# Fitting a minibinder to a Tetragenococcus adhesin

One leucine stands out on this Tetragenococcus adhesin, reached by side chains from every helix of the 79-residue starting minibinder. It sits near one end of a long, acidic site made of helices and loops.

Target: METTEKETDEVDLGVIPYENLDTTADIQAKAQYLGCSIEDTGEEMNFVPEMSATIQNLNLYISGEGNEDYFGDFLEGASEISLQTGGKPINILDGNGEIIINAEDGEITYSI

Starting binder: SRRNFRMRAALILALRDFRRFLHEESKGLTRSEQRASVAEHEGALDAILREYPEAETEGADIVDKLRSLFRQANELLAQ

Co-folded model of the target and the binder:
Amino acid sequence: METTEKETDEVDLGVIPYENLDTTADIQAKAQYLGCSIEDTGEEMNFVPEMSATIQNLNLYISGEGNEDYFGDFLEGASEISLQTGGKPINILDGNGEIIINAEDGEITYSI
Amino acid sequence: SRRNFRMRAALILALRDFRRFLHEESKGLTRSEQRASVAEHEGALDAILREYPEAETEGADIVDKLRSLFRQANELLAQ
């Protein structure tokens, strides 16, 4: 209901169309940048390392000899991607299929 | 690159926050309060562009959507 001339002046900003951001290509590009393929289970999205350099660098980090900036890219990537999935949690796996990062709604919920 | 991930994440959050404002938080606010909130969201984009000047080109898809939404909101508020 439109406000009366004597009451608070209120505007319905909700009439502005909801701008969807199609994130499919962006998610795929980030997976490729990280050296991962995507496995969508329906309830979660798994990033599976595919490139040997990616697997080797993650193994180095797990063993305590890795580059913190490199792992930081995975943490930030996971957080950002989890904002783009429409609420679907994401996992990043190591070369053995073990989860090393969980993220949901922009937050890291688990990391090694 | 880590910098590019950070830049795009900041823009996505700004877009999500403004969409939530338009469709949820703006309800029940006066025009004056709505104008103040739109200005704060515009300031958040300006801050991102100061930190990441490259966003004008490498994040243009998101920046353009935000600017379009700001323009539409300001047009309604000017009526």

That leucine is target L13. Binder helix 1 ran along the site from target Y33 to L13, helix 2 met target D9 and V11, and helix 3 lay against target I16 and E19. All structures and outcomes here were computed, and none was measured in an experiment.

## Round 1: G28K and A73W

G28K with A73W greatly reduced predicted binding. Binder G28, in a loop, had hydrogen-bonded through its backbone to target E10, while A73 in helix 3 grazed target L13 and I16. The variant could not be placed reliably. Lost loop flexibility or crowding by tryptophan could be responsible.

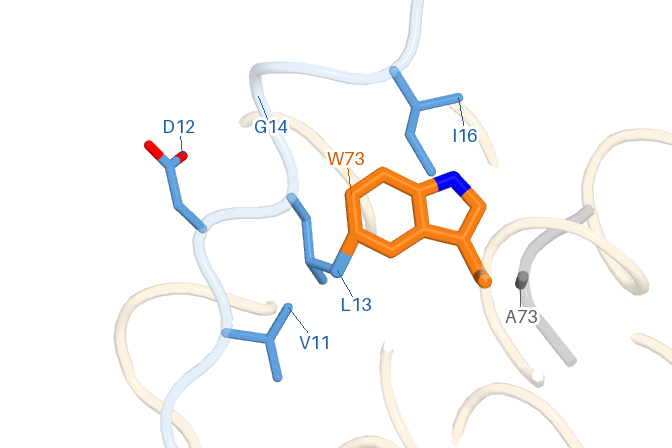
A73W near target L13 and I16, with the old side chain gray, the new one orange and target residues blue. Here and below, any dashes link polar atoms that lie close in one sampled model; the description keeps to bonds found in a majority of the models.

## Round 2: K65I

With K65I, the modelled interface deteriorated sharply. The helix 3 lysine had formed a salt bridge with target E19 and rested against target L21. No dependable binding mode emerged with isoleucine, suggesting that this particular design relied on the lysine.

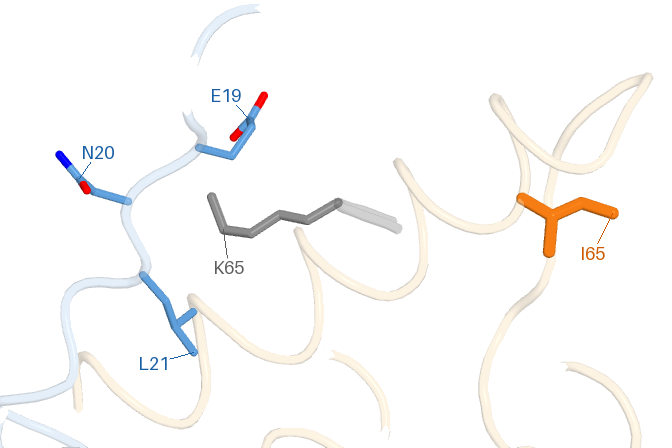
K65I beside target E19, N20 and L21, laid onto the earlier design's pose.

## Round 3: L76W

L76W left predicted binding essentially unchanged. The helix 3 leucine had touched target L13 and I16, whereas tryptophan touched V15 and I16. One hydrophobic contact apparently substituted for another, and the leucine stayed.

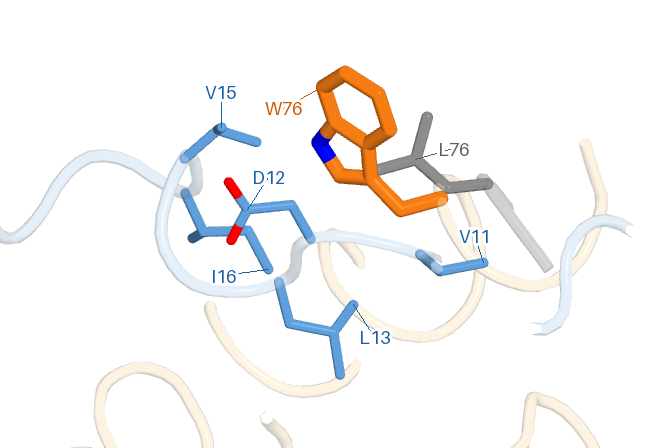
L76W among target L13, V15 and I16.

## Round 4: L15K

L15K was expected to give a weaker binder. The helix 1 leucine had leaned on target L21, and with lysine the binder's placement became uncertain. A charged group may be a poor neighbour for that hydrophobic side chain.

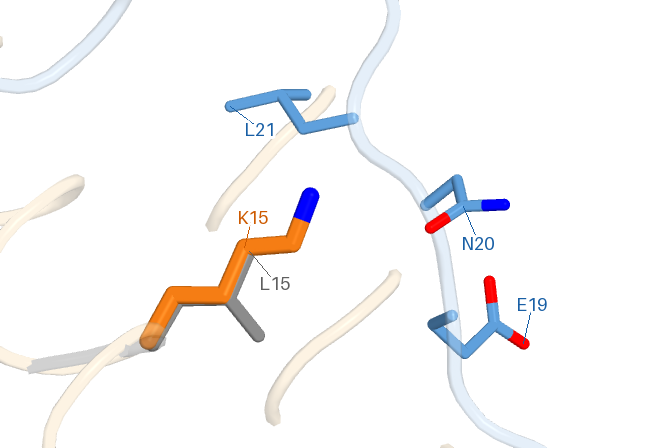
L15K near target E19 and L21, superimposed on the earlier design's pose.

## Round 5: R19Q

R19Q improved predicted binding greatly and became the best design so far. Like the arginine, this helix 1 glutamine lay against target Y18 and hydrogen-bonded to the backbone of target E19, but it also packed against E19. A shorter, neutral donor may fit this loop more snugly, although the added contact hardly explains so large a gain.

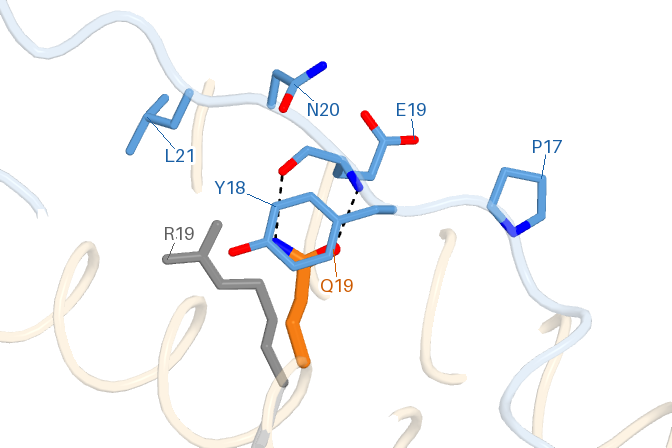
R19Q alongside target Y18 and E19.

## Round 6: F5L and I12Y

The modelled interface improved with F5L and I12Y, and both helix 1 mutations were kept. Binder L5 touched target A29, K30 and Y33, as phenylalanine had. Y12 retained the isoleucine's contacts with target L21, T23 and Q84 and also reached L83. Binder R2 traded its salt bridge with target D73 for one with E76 and gained contact with Y33. The tyrosine's reach is a plausible explanation, but neither mutation was tested alone.

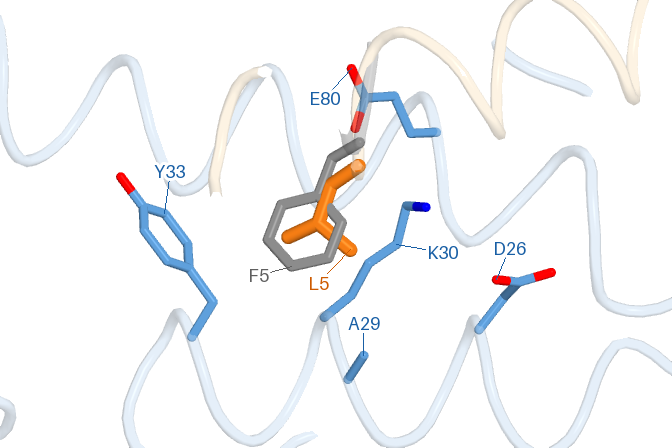
F5L facing target A29, K30 and Y33.

## Round 7: R16A and Q72Y

Predicted binding was reduced by R16A with Q72Y. Alanine in helix 1 gave up the salt bridge to target D105 and made no lasting contact, while tyrosine in helix 3 touched target I16 just as glutamine had. Binder R2 also lost a salt bridge to target E80. The missing charge pairs are the likeliest cost.

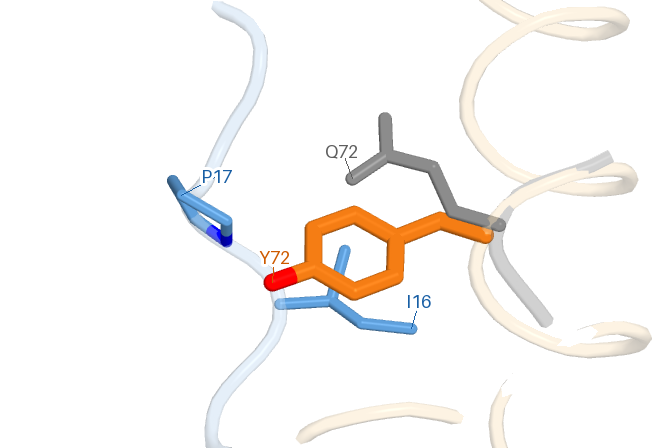
Q72Y next to target I16 and P17.

## Round 8: T30Y and K65H

T30Y and K65H together made a much weaker predicted binder. In the binder's loop, tyrosine settled against target D9, which threonine had only brushed. H65 kept contact with target L21 but lost the lysine's packing and salt bridge with E19. Binder Q19 and L69 also let go of E19, so a loosened hold on that residue may explain the decline.

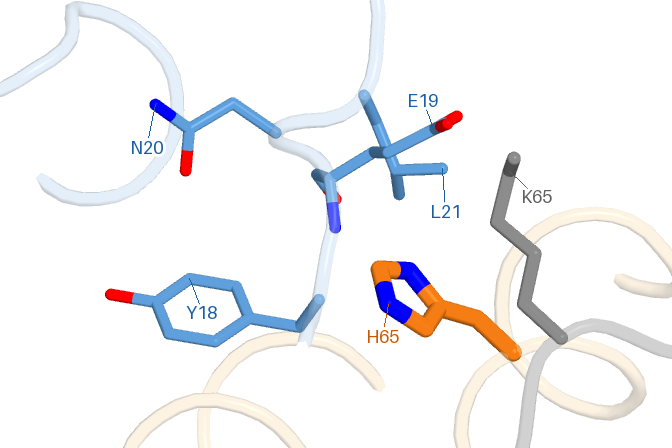
K65H near target E19 and L21.

## Round 9: A9K and L13E

Under A9K and L13E, both in binder helix 1, the modelled interface deteriorated badly. A9 had sat against target E80, whereas lysine reached L83 and hydrogen-bonded to target S79 and the G106 backbone. Binder E13 pressed on target L83, which leucine had only skimmed. Meanwhile, binder R2 lost target Y33 and E80, and L5 lost A29. The long lysine may have displaced the helix, or the glutamate may have been ill suited to a hydrophobic contact.

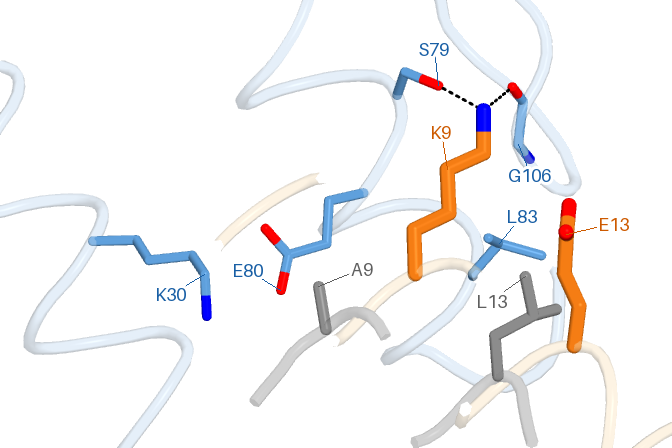
A9K and L13E with target S79, E80, L83 and G106.

## Round 10: R8E

R8E cut predicted binding severely. The helix 1 arginine had formed a salt bridge with target D26. Glutamate paired with target K30 instead, but lay close to the like charges of D26 and E80. Binder R2 shifted from target E80 to D73, and contacts with Y33 and A29 were lost. Repulsion probably outweighed the new pairing.

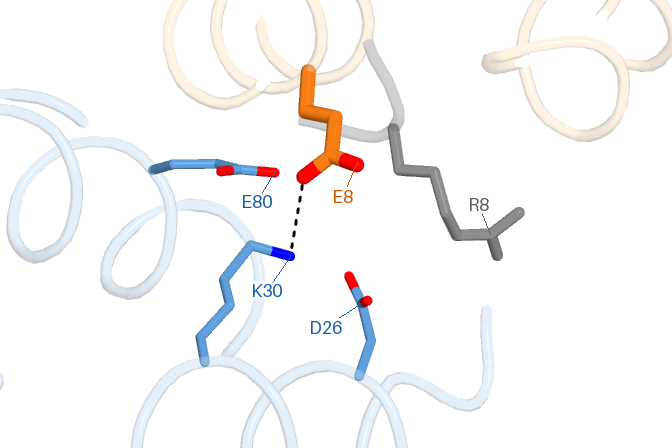
R8E amid target D26, K30 and E80.

## Round 11: L15Y and K65I

L15Y with K65I was expected to be a stronger binder, and this became the best design so far. Where leucine had only grazed target L21, tyrosine packed against E19 and L21 and hydrogen-bonded to the backbone of both. I65 still touched target E19 but gave up the salt bridge and the L21 contact. Elsewhere, binder R31 gained a salt bridge with target D9, and Q19 stopped packing against E19.

K65I alone had been very damaging in round 2. The tyrosine's grip may have made the lysine dispensable, though the mutations from rounds 5 and 6 were now present too.

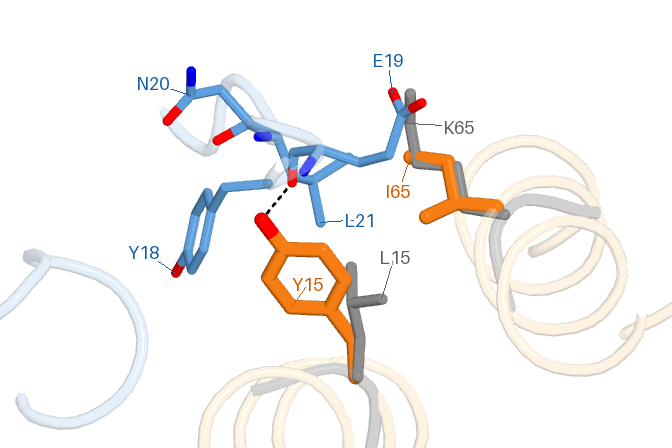
L15Y and K65I around target E19 and L21.

## Round 12: R8N and A73P

R8N with A73P reduced predicted binding by a wide margin. Asparagine replaced the salt bridge to target D26 with a hydrogen bond. Proline sat more closely against target L13 and I16 than alanine had, but it tends to distort helices. Binder Y15 and Q19 lost their hydrogen bonds to the target L21 and E19 backbone, respectively. Either mutation could have unsettled the fit.

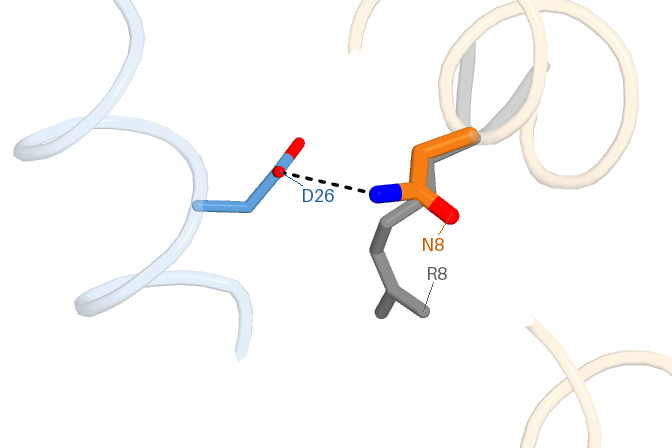
R8N opposite target D26.

## Round 13: I65E

The modelled interface deteriorated with I65E. Isoleucine had rested on target E19, while glutamate touched L21 and brought a like charge close to E19. Binder Y15 and L69 stopped packing against E19, and Y15 lost its hydrogen bond to L21. Repulsion may have disturbed the neighbouring contacts.

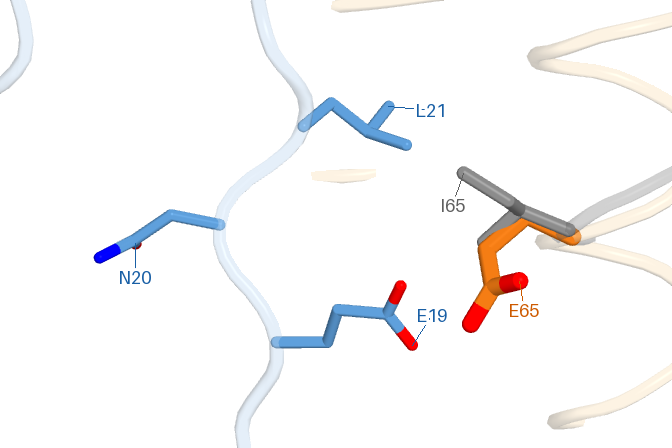
I65E beside target E19 and L21.

## Round 14: R16K and I65M

R16K and I65M gave a design expected to bind more weakly. K16 preserved the salt bridge with target D105 and added packing and a backbone hydrogen bond at L83. M65 touched target L21 as well as E19. However, the hydrogen bond from binder Y15 to target L21 disappeared, as did the R31 salt bridge with D9 and the L69 contact with E19. These indirect losses may have outweighed the local gains.

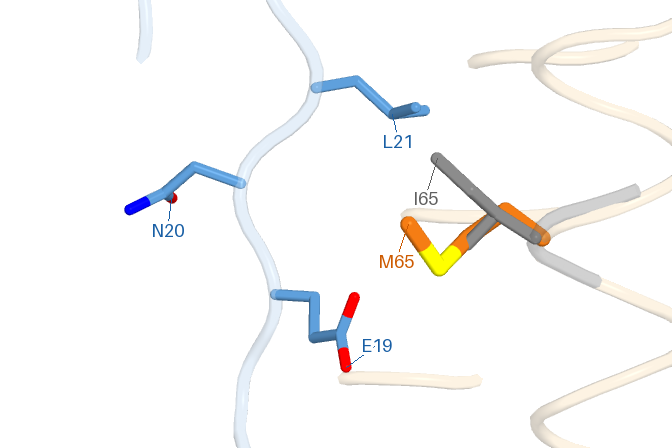
I65M with target E19, N20 and L21.

## Round 15: L5Q and Y15Q

Predicted binding was about the same with L5Q and Y15Q, which were not kept. Binder Q5 stayed against target K30 and hydrogen-bonded to the A29 backbone, but left Y33. Q15 touched target L21 without the tyrosine's hydrogen bonds. Binder R31 lost its salt bridge and L69 left target E19, while Q19 and I65 picked up packing on E19 and L21, respectively. The changes may have cancelled, so the tyrosine's hydrogen bonds do not seem indispensable.

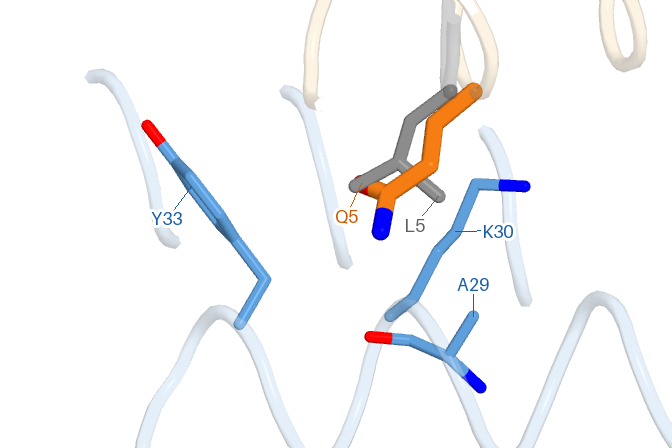
L5Q near target A29, K30 and Y33.

## Round 16: L5F and Y12I

L5F with Y12I, reversing round 6, greatly reduced predicted binding. Phenylalanine touched the same target residues as leucine, but isoleucine retained only target Q84, losing L21, T23 and L83. Binder R2, R31 and L69 also lost contacts. This again suggests a role for Y12 without isolating it.

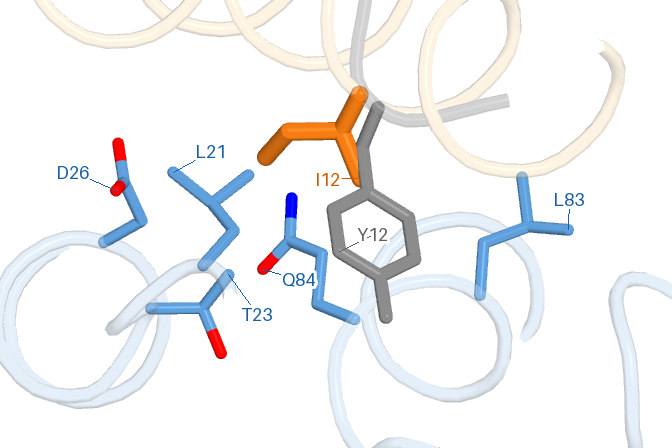
Y12I among target L21, T23, L83 and Q84.

## What the target wants

The best design overall came from round 11. It carried F5L, I12Y, L15Y, R19Q and K65I, and was predicted to bind far better than the start, with a confidently modelled interface.

Final binder: SRRNLRMRAALYLAYRDFQRFLHEESKGLTRSEQRASVAEHEGALDAILREYPEAETEGADIVDILRSLFRQANELLAQ

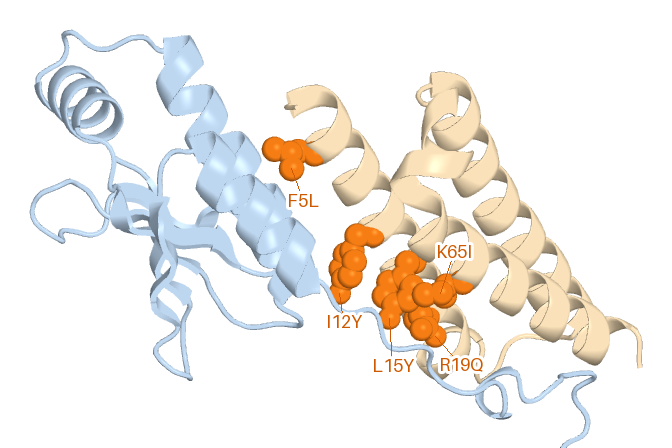
The final complex, with the target pale blue, the binder pale orange and side chains that differ from the start as orange spheres.

The predictions favor a hydrophobic cover for target L13 and I16, supplied here by binder F21, L22, L76 and L77, though only position 76 among these was varied. Along helix 1 they favor arginine at position 8 opposite target D26 and, less conclusively, at position 16 opposite D105. Tyrosine at 12, paired with leucine at 5, spans target L21 to L83. At the target's Y18–L21 loop, they favor glutamine at binder position 19, with tyrosine at 15 and isoleucine at 65 as a pair.

They argue against acidic residues at binder positions 8 and 65, lysine at 15, and removing K65 with no other support for that loop. Changes at 9 and 13, and tryptophan or proline at 73, warrant caution, although each was tried only in a pair. Extra local contacts were no guarantee of better predicted binding when contacts elsewhere were lost.